Student: How does a binder grip a site where charged arginines sit beside small nonpolar side chains and exposed backbone? The target is a glyoxalase/bleomycin resistance protein/dioxygenase superfamily protein from Pseudomonadota, and the binder is a nanobody.

The target sequence is: MAETTGLNHLGLAVRDLAQTTAFFTDALGFDEIGRDETYPRTTVTDGTVRLTLWQTDAGAAAFDRRANIGLHHLALTVPSEAALMAIAQKLSATPGVRIAFMPEPMGAGPRKHMMLHEPGGIRIELVWPGA

The starting nanobody is: QVQLVESGGGLAKPGGSLRLSCVATGTIVSRAYVGWYRQAPGKDRELVAEINLLGYIFYADSVKGRFTISRDDAKNAVYLQMSDLKSEDTAVYYCNIVVPTGSPYDGDVRDYWGQGTRVTVSS

The two are predicted to dock like this:
Amino acid sequence: MAETTGLNHLGLAVRDLAQTTAFFTDALGFDEIGRDETYPRTTVTDGTVRLTLWQTDAGAAAFDRRANIGLHHLALTVPSEAALMAIAQKLSATPGVRIAFMPEPMGAGPRKHMMLHEPGGIRIELVWPGA
Amino acid sequence: QVQLVESGGGLAKPGGSLRLSCVATGTIVSRAYVGWYRQAPGKDRELVAEINLLGYIFYADSVKGRFTISRDDAKNAVYLQMSDLKSEDTAVYYCNIVVPTGSPYDGDVRDYWGQGTRVTVSS
């Protein structure tokens, strides 16, 4: 039996706090539920996942999953195949977003997924779990 | 190996025009995000214009109505037509190409930059 029962939140270091916050709120429909101007940082949620976004110092290195120990990607669940297709269309028109691949089957099962890099460079996978 | 060669920079007077070119080898511009960025001394590099994978075009507010990005697939080239130039347009301009690799290869994007071409708008 695992000693933990779920993810409480995930902290992300971000190069441009306003830009990445806007990606989550405007492109993915997250709500901003807290802000601390002194770090600075903000908190965003989709009602299930809580993310804290923390502004890096000036001159921070770019996100690089191969060169830096840390985050490889973040995977978020979408509620339906139709929702996955709709958000892919929206993201295709969103400035600064880089789509690595459009929705496609994930392995042999019914799941589908897509991968994008948000405007600050963090890699995000969107997954429809098939039911 | 991907190479980007920019040209077309130089001196211009306020109100003048320049056309920047970026010729790519080692990749196909029609299968990539293509764009122009600029960097003035002491400032961060900023987006000027881009064409995404679906052909949607985006401009920075500071250049809307004055600059036009285009792509020539036959020449594998990206252009920036700059009109009504202003002193605040003075910067080094960089061609940028971002190539998706697809899901079999970890869903990566490969980011390529030219060496830059200088634009100076003198009063």
């Amino acid at each position: 039996m695992a000693e933990t029962t779920g993810l409480n939140h995930l902290g992300l270091a971000v190069r441009d706090l306003a830009q990445t916050t806007a990606f989550f709120t405007d492109a993915l429909g997250f709500d901003e539920i807290g802000r601390d101007e002194t770090y600075p940082r903000t908190t965003v949620t989709d009602g299930t996942v809580r993310l804290t976004l923390w502004q890096t110092d000036a001159g921070a290195a770019a996100f690089d999953r191969r060169a830096n120990i840390g985050l490889h990607h973040l995977a978020l669940t979408v509620p339906s195949e139709a929702a996955l297709m709709a958000i892919a269309q929206k993201l295709s028109a969103t400035p600064g977003v880089r789509i690595a691949f459009m929705p496609e089957p994930m392995g042999a099962g019914p799941r589908k997924h897509m991968m994008l890099h948000e405007p600050g460079g963090i890699r995000i996978e969107l997954v429809w779990p098939g039911a | 190996q991907v190479q980007l060669v920019e040209s077309g920079g130089g001196l211009a007077k306020p109100g003048g025009s320049l056309r920047l070119s970026c010729v790519a080898t080692g990749t196909i511009v029609s299968r990539a995000y293509v764009g122009w960025y600029r960097q003035a001394p002491g400032k961060d590099r900023e987006l000027v214009a881009e064409i995404n994978l679906l052909g949607y075009i985006f401009y920075a507010d500071s250049v809307k109505g004055r600059f036009t990005i285009s792509r020539d697939d036959a020449k594998n080239a990206v252009y920036l037509q700059m009109s009504d130039l202003k002193s605040e347009d003075t910067a080094v301009y960089y061609c940028n190409i971002v190539v998706p690799t697809g899901s079999p290869y970890d869903g990566d994007v490969r980011d390529y930059w030219g060496q830059g071409t200088r634009v100076t708008v003198s009063s």

Tutor: It has to cover nonpolar surface while finding partners for the polar groups it buries. All the structures and binding effects we discuss are computed, not measured. Numbering runs sequentially along each chain, without an antibody scheme.

At the start, the binder's CDR2 lies against target Ser92, Ala93 and Pro95. Binder Tyr33 and Glu50 meet target Arg98, while CDR3 follows that strand and reaches target Arg65, Arg66 and Arg123.

Student: What does the swap R110E do?

Tutor: It is predicted to weaken binding. Binder Arg110, in CDR3, has no stable partner, yet with glutamate there the nanobody cannot be placed reliably. The contacts don't explain the loss.

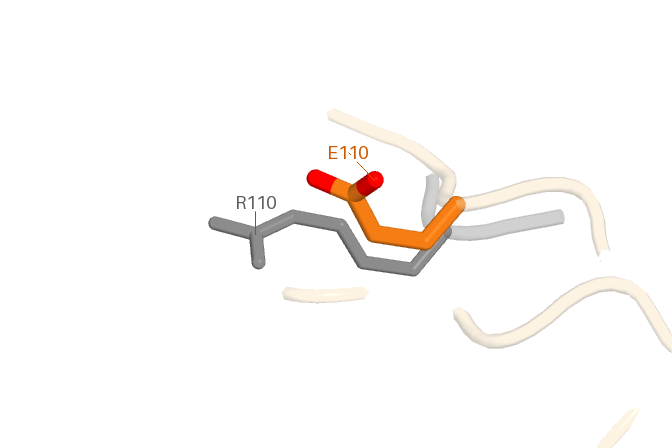
R110E is shown with the old side chain gray and the new one orange; target residues, blue in close-ups, are too distant to appear. Dashes in these pictures mark polar contacts in a single prediction; a bond that most other predictions lack is treated as absent in the text.

Student: What about D106Q/V109D?

Tutor: Predicted affinity decreases sharply. In CDR3, Asp106 forms salt bridges with target Arg65 and Arg66, and Val109 rests against target Arg98, Ala100 and His117. Glutamine removes a complementary charge, and aspartate puts a charge where a nonpolar group fits. Either could be costly, and the variant's pose is uncertain.

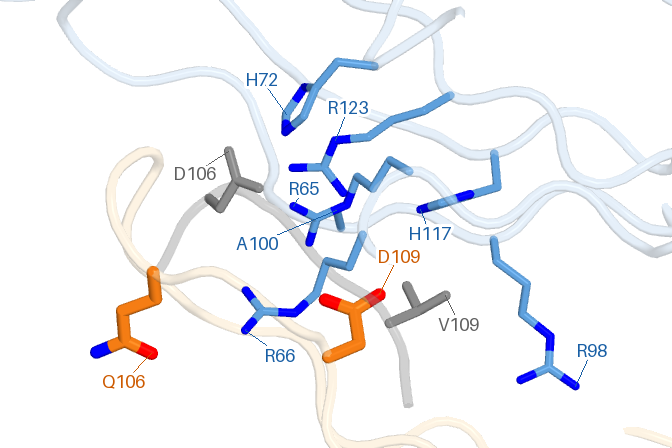
D106Q/V109D is shown with target Arg65, Arg66, His72, Arg98, Ala100, His117 and Arg123.

Student: And V98W?

Tutor: It scores far below the start. Binder Val98, in CDR3, touches target Arg98. The much larger tryptophan yields no dependable pose, perhaps because this design cannot accommodate the ring.

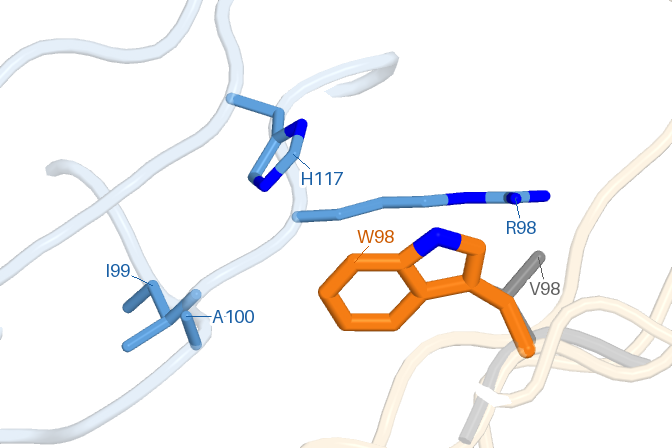
V98W is shown with target Arg98, Ile99, Ala100 and His117.

Student: How does N52D/F58I fare?

Tutor: It is predicted to be strongly deleterious. In CDR2, Asn52 hydrogen-bonds to the backbone of target Ser92, and Phe58 lies against target Pro95. Aspartate lacks asparagine's hydrogen-bond donor, and isoleucine lacks the flat face that suits proline. The variant has no clear placement, and either swap may be responsible.

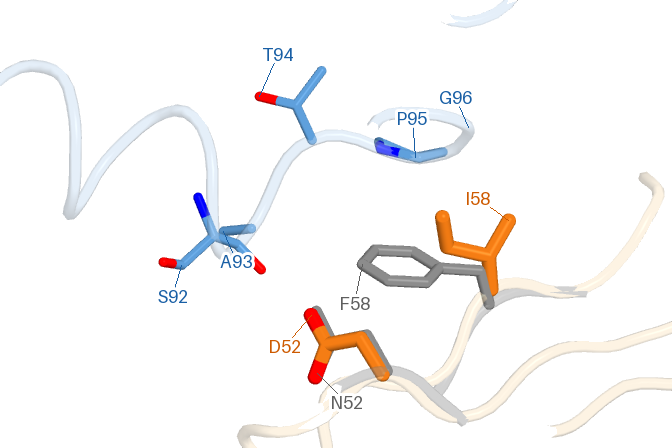
N52D/F58I is overlaid on the earlier pose, beside target Ser92 through Gly96.

Student: What happens with Y56Q/V98W?

Tutor: This pair is predicted to boost binding and becomes the best design so far. Gln56, in CDR2, touches target Ala93 as tyrosine does. Binder Trp98 extends beyond valine's contact with target Arg98 to cover Ile99, Ala100 and His117. New hydrogen bonds join binder Tyr37 to target Arg98, and binder Glu50 and Thr101 to the backbone of target Gly96 and Ala100, respectively. Binder Asp106 and Asp108 give up their salt bridges to target Arg65.

Since V98W alone scores so poorly, the tryptophan appears to depend on Y56Q. A slimmer residue at 56 may let the nanobody settle differently, though the contacts don't establish that.

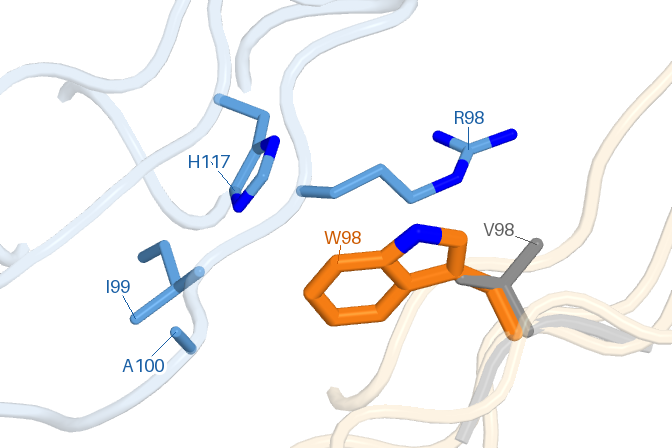
V98W appears among target Arg98, Ile99, Ala100 and His117.

Student: With that pair carried forward, what does Y33I/F58E/S103W do?

Tutor: It is predicted to diminish binding greatly. Tyr33, in CDR1, lies against target Arg98 and hydrogen-bonds to the backbone of target Ile99, a bond isoleucine's side chain cannot make. Glutamate replaces the ring on target Pro95, and tryptophan adds bulk where binder Ser103 grazes target Phe101. No reliable pose emerges, and the effects can't be separated.

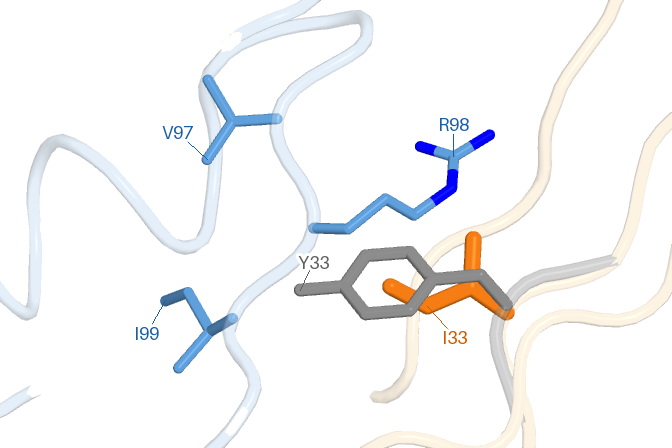
Y33I is overlaid on the earlier pose, with target Val97, Arg98 and Ile99.

Student: What about W98K?

Tutor: It scores far below the best design so far, and its placement is unresolved. Lysine gives up the broad ring covering target Arg98 through Ala100 and His117, and probably brings positive charge near that arginine.

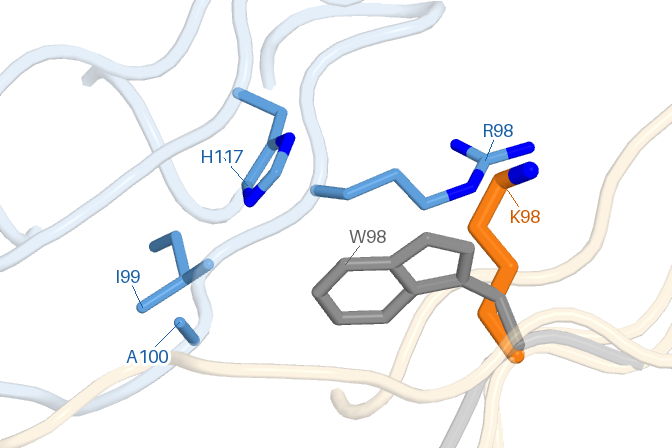
W98K is superimposed on the earlier pose, with target Arg98, Ile99, Ala100 and His117.

Student: And the opposite charge, W98D?

Tutor: Predicted affinity again decreases steeply, with no settled pose. Aspartate could in principle pair with target Arg98, so repulsion cannot explain both results. In this design, the position seems to need broad, largely nonpolar coverage.

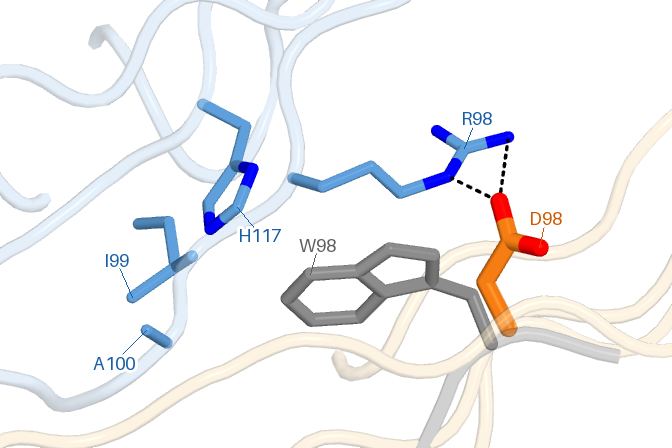
W98D is shown with target Arg98, Ile99, Ala100 and His117.

Student: How does L54I/Q56N/P100V compare?

Tutor: It is predicted to weaken binding severely. Binder Leu54 and Gln56 sit against the target's helical Ser92 and Ala93, and binder Pro100 meets target Ala100. The swaps move a branch, shorten a side chain and free the CDR3 backbone. The chemistry is similar, yet the pose becomes doubtful, suggesting that shape matters somewhere among them.

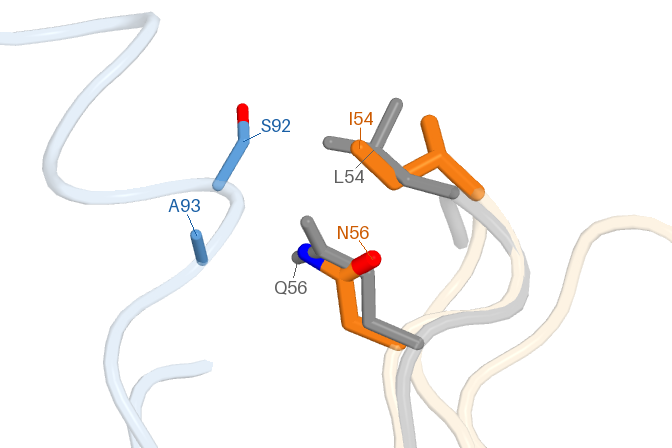
L54I/Q56N is overlaid on the earlier pose, beside target Ser92 and Ala93.

Student: What of Y33F/L54S/F58M?

Tutor: That variant is predicted to be highly deleterious. It removes the hydroxyl that bonds to target Ile99, shrinks the side chain against target Ser92, and puts a flexible chain in place of the ring on target Pro95. Any of these might account for its uncertain placement.

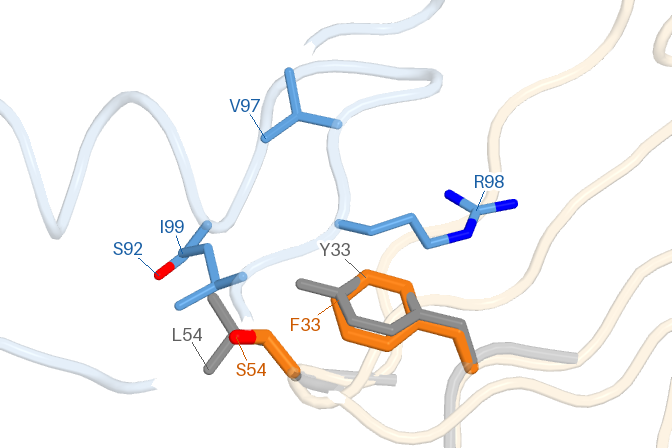
Y33F/L54S is laid over the earlier pose, with target Ser92, Val97, Arg98 and Ile99.

Student: And F58Y/P100T/P104R?

Tutor: It scores below the best design so far. Binder Tyr58 and Thr100 preserve the contacts with target Pro95 and Ala100. In CDR3, Pro104 leans on target Phe101 and Glu104, whereas arginine forms a salt bridge with that glutamate and bonds to the backbone of target Pro105. However, the backbone bond between binder Thr101 and target Ala100 disappears. A new salt bridge evidently doesn't guarantee a predicted gain.

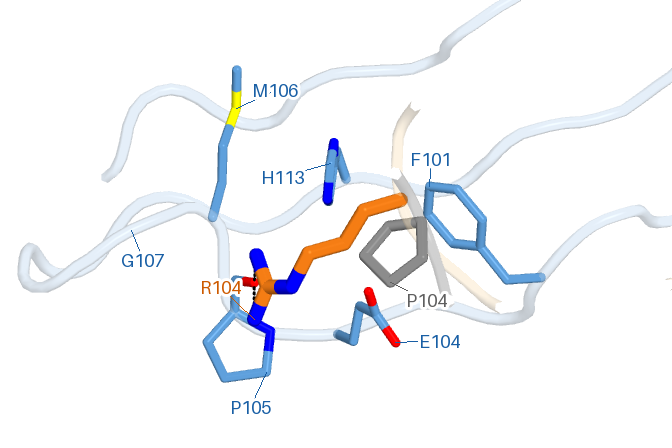
P104R is shown with target Phe101, Glu104, Pro105, Met106, Gly107 and His113.

Student: What does Y33F do alone?

Tutor: It is predicted to diminish binding drastically, leaving no trustworthy pose. Only the hydroxyl is removed, so its hydrogen bond to the backbone of target Ile99 is probably an anchor. A ring to lie against target Arg98 seems insufficient.

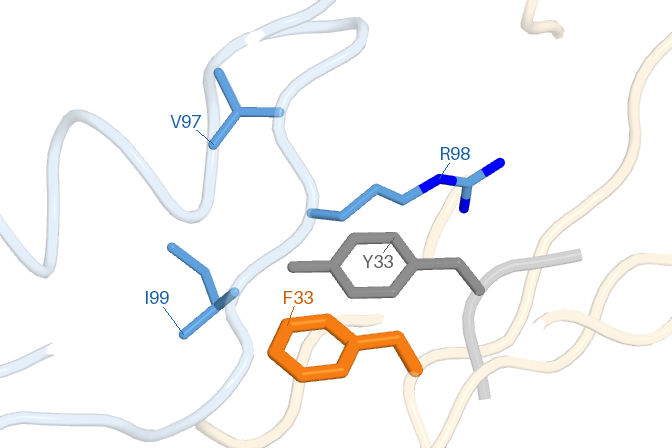
Y33F is shown with target Val97, Arg98 and Ile99.

Student: How about P100Y/Y105Q/G107M?

Tutor: Predicted affinity decreases greatly. Before these CDR3 swaps, binder Pro100 touches target Ala100, binder Tyr105 brushes target Gly107, and the binder's own Gly107 bonds through its backbone to target Arg65. Replacing proline and glycine with bulky residues could reshape the loop, but the pose is too uncertain to tell.

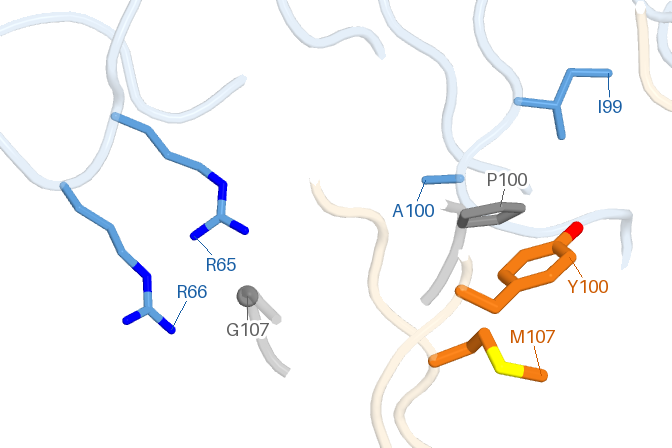
P100Y/G107M is overlaid on the earlier pose, with target Arg65, Arg66, Ile99 and Ala100.

Student: And Y33F/Y105I?

Tutor: It scores far below the best design so far and cannot be positioned with confidence. Binder Tyr105 makes only a glancing contact, and losing the Tyr33 hydroxyl is enough for a large predicted loss. Isoleucine doesn't rescue it.

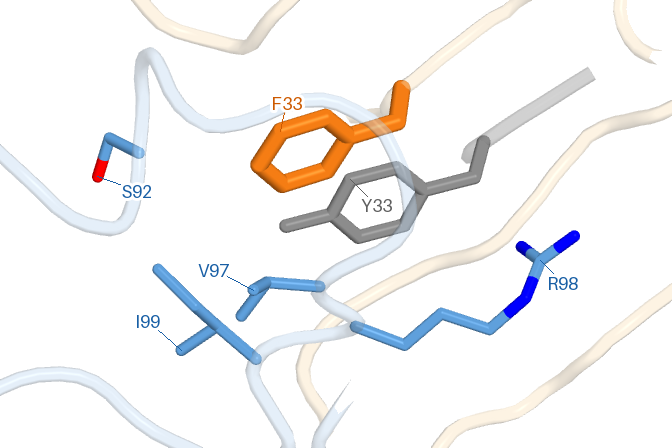
Y33F appears beside target Ser92, Val97, Arg98 and Ile99.

Student: What does R110E do now that Y56Q/V98W is present?

Tutor: Here it is predicted to strengthen binding, and it joins the best design so far. Neither side chain holds a lasting target contact, and binder Thr101 loses its backbone bond to target Ala100, so the contacts don't explain the gain. Negative charge may suit this arginine-rich site, but only in some settings, since the same swap scores below the start when made alone.

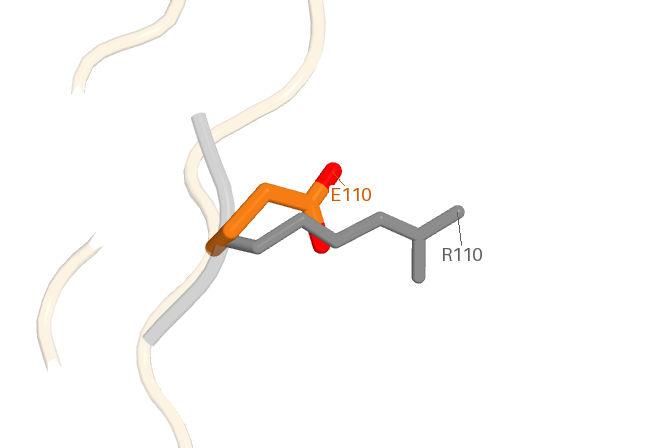
R110E is shown with no target residue near enough to draw.

Student: Building on that, what about L53Y?

Tutor: It is predicted to weaken binding substantially. Leu53, in CDR2, skims target Ile99, while tyrosine hydrogen-bonds to its backbone. Binder Gln56 and Asn96 also gain contacts, with target Ser92 and Arg98. But binder Glu50 loses its hold on target Pro95 and the Gly96 backbone, so fitting the tyrosine may displace more valuable interactions.

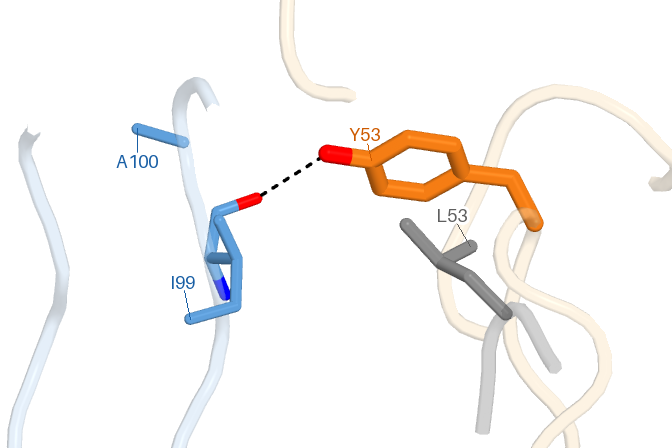
L53Y is shown with target Ile99 and Ala100.

Student: And I28T?

Tutor: It is predicted to be roughly neutral and isn't kept. Neither isoleucine nor the more polar threonine engages the target consistently from this CDR1 position.

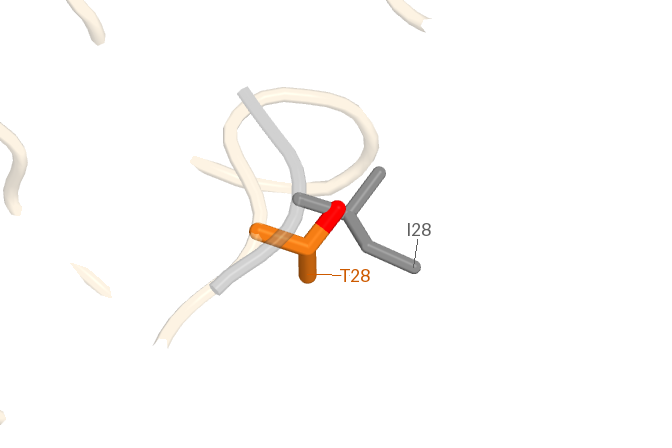
I28T is shown with no target residue within drawing range.

Student: What does F58W/P104R/Y105R do?

Tutor: It is predicted to be beneficial and is kept. Binder Trp58 maintains an aromatic face on target Pro95, though without phenylalanine's contact with target Ala93. Binder Arg104 and Arg105 find no steady partners, giving up proline's contacts with target Phe101 and Glu104 and tyrosine's light touch on target Gly107.

Instead, binder Gly102 pairs backbone to backbone with target Ala100, and binder Ser103 settles against target Phe101 and hydrogen-bonds to target Glu104. The loop may be better seated, but no single swap can take the credit.

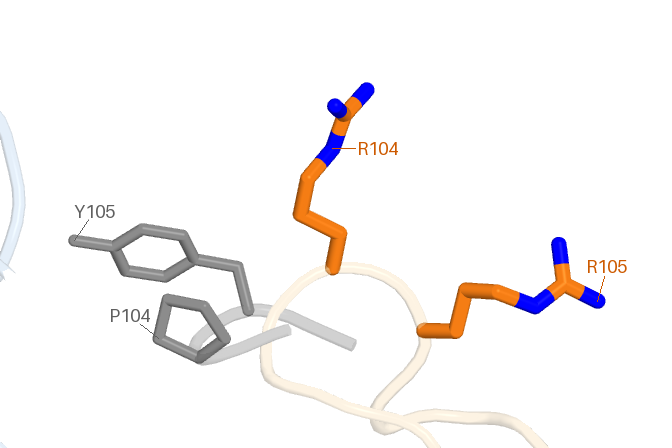
P104R/Y105R is shown with the old binder laid onto the new pose and no target residue close enough to draw.

Student: Which design is best overall?

Tutor: That one, which carries Y56Q/F58W/V98W/P104R/Y105R/R110E. It scores far above the start, and its interface is modelled with confidence.

Its sequence is: QVQLVESGGGLAKPGGSLRLSCVATGTIVSRAYVGWYRQAPGKDRELVAEINLLGQIWYADSVKGRFTISRDDAKNAVYLQMSDLKSEDTAVYYCNIWVPTGSRRDGDVEDYWGQGTRVTVSS

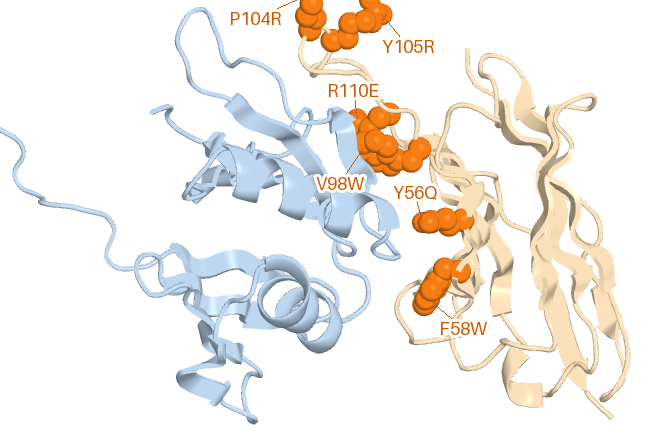
The final complex has the target in pale blue and the binder in pale orange, with side chains that differ from the start as orange spheres.

Student: So what does this target want from a binder?

Tutor: The predictions favor an interface centered on the target strand from Arg98 to Phe101. Binder position 33 needs tyrosine, whose hydroxyl reaches the Ile99 backbone. Binder position 98 favors tryptophan when Gln56 accompanies it, while binder Tyr37 and Glu50 give target Arg98 a hydrogen bond and a countercharge.

Less certainly, because those swaps come in groups, they favor an aromatic ring at 58 against target Pro95, binder Asn52 and Leu54 at target Ser92, and binder Pro100 at target Ala100, with binder Gly102 and Ser103 following the strand. Acidic CDR3 residues suit the flanking arginines: in the final model, Asp106 pairs with target Arg123, and Glu110 with target Arg65 and Arg123.

The predictions disfavor removing the Tyr33 hydroxyl, placing either charge at binder position 98, and putting tyrosine at 53. They also caution against judging a swap by its new contacts alone, or in only one background.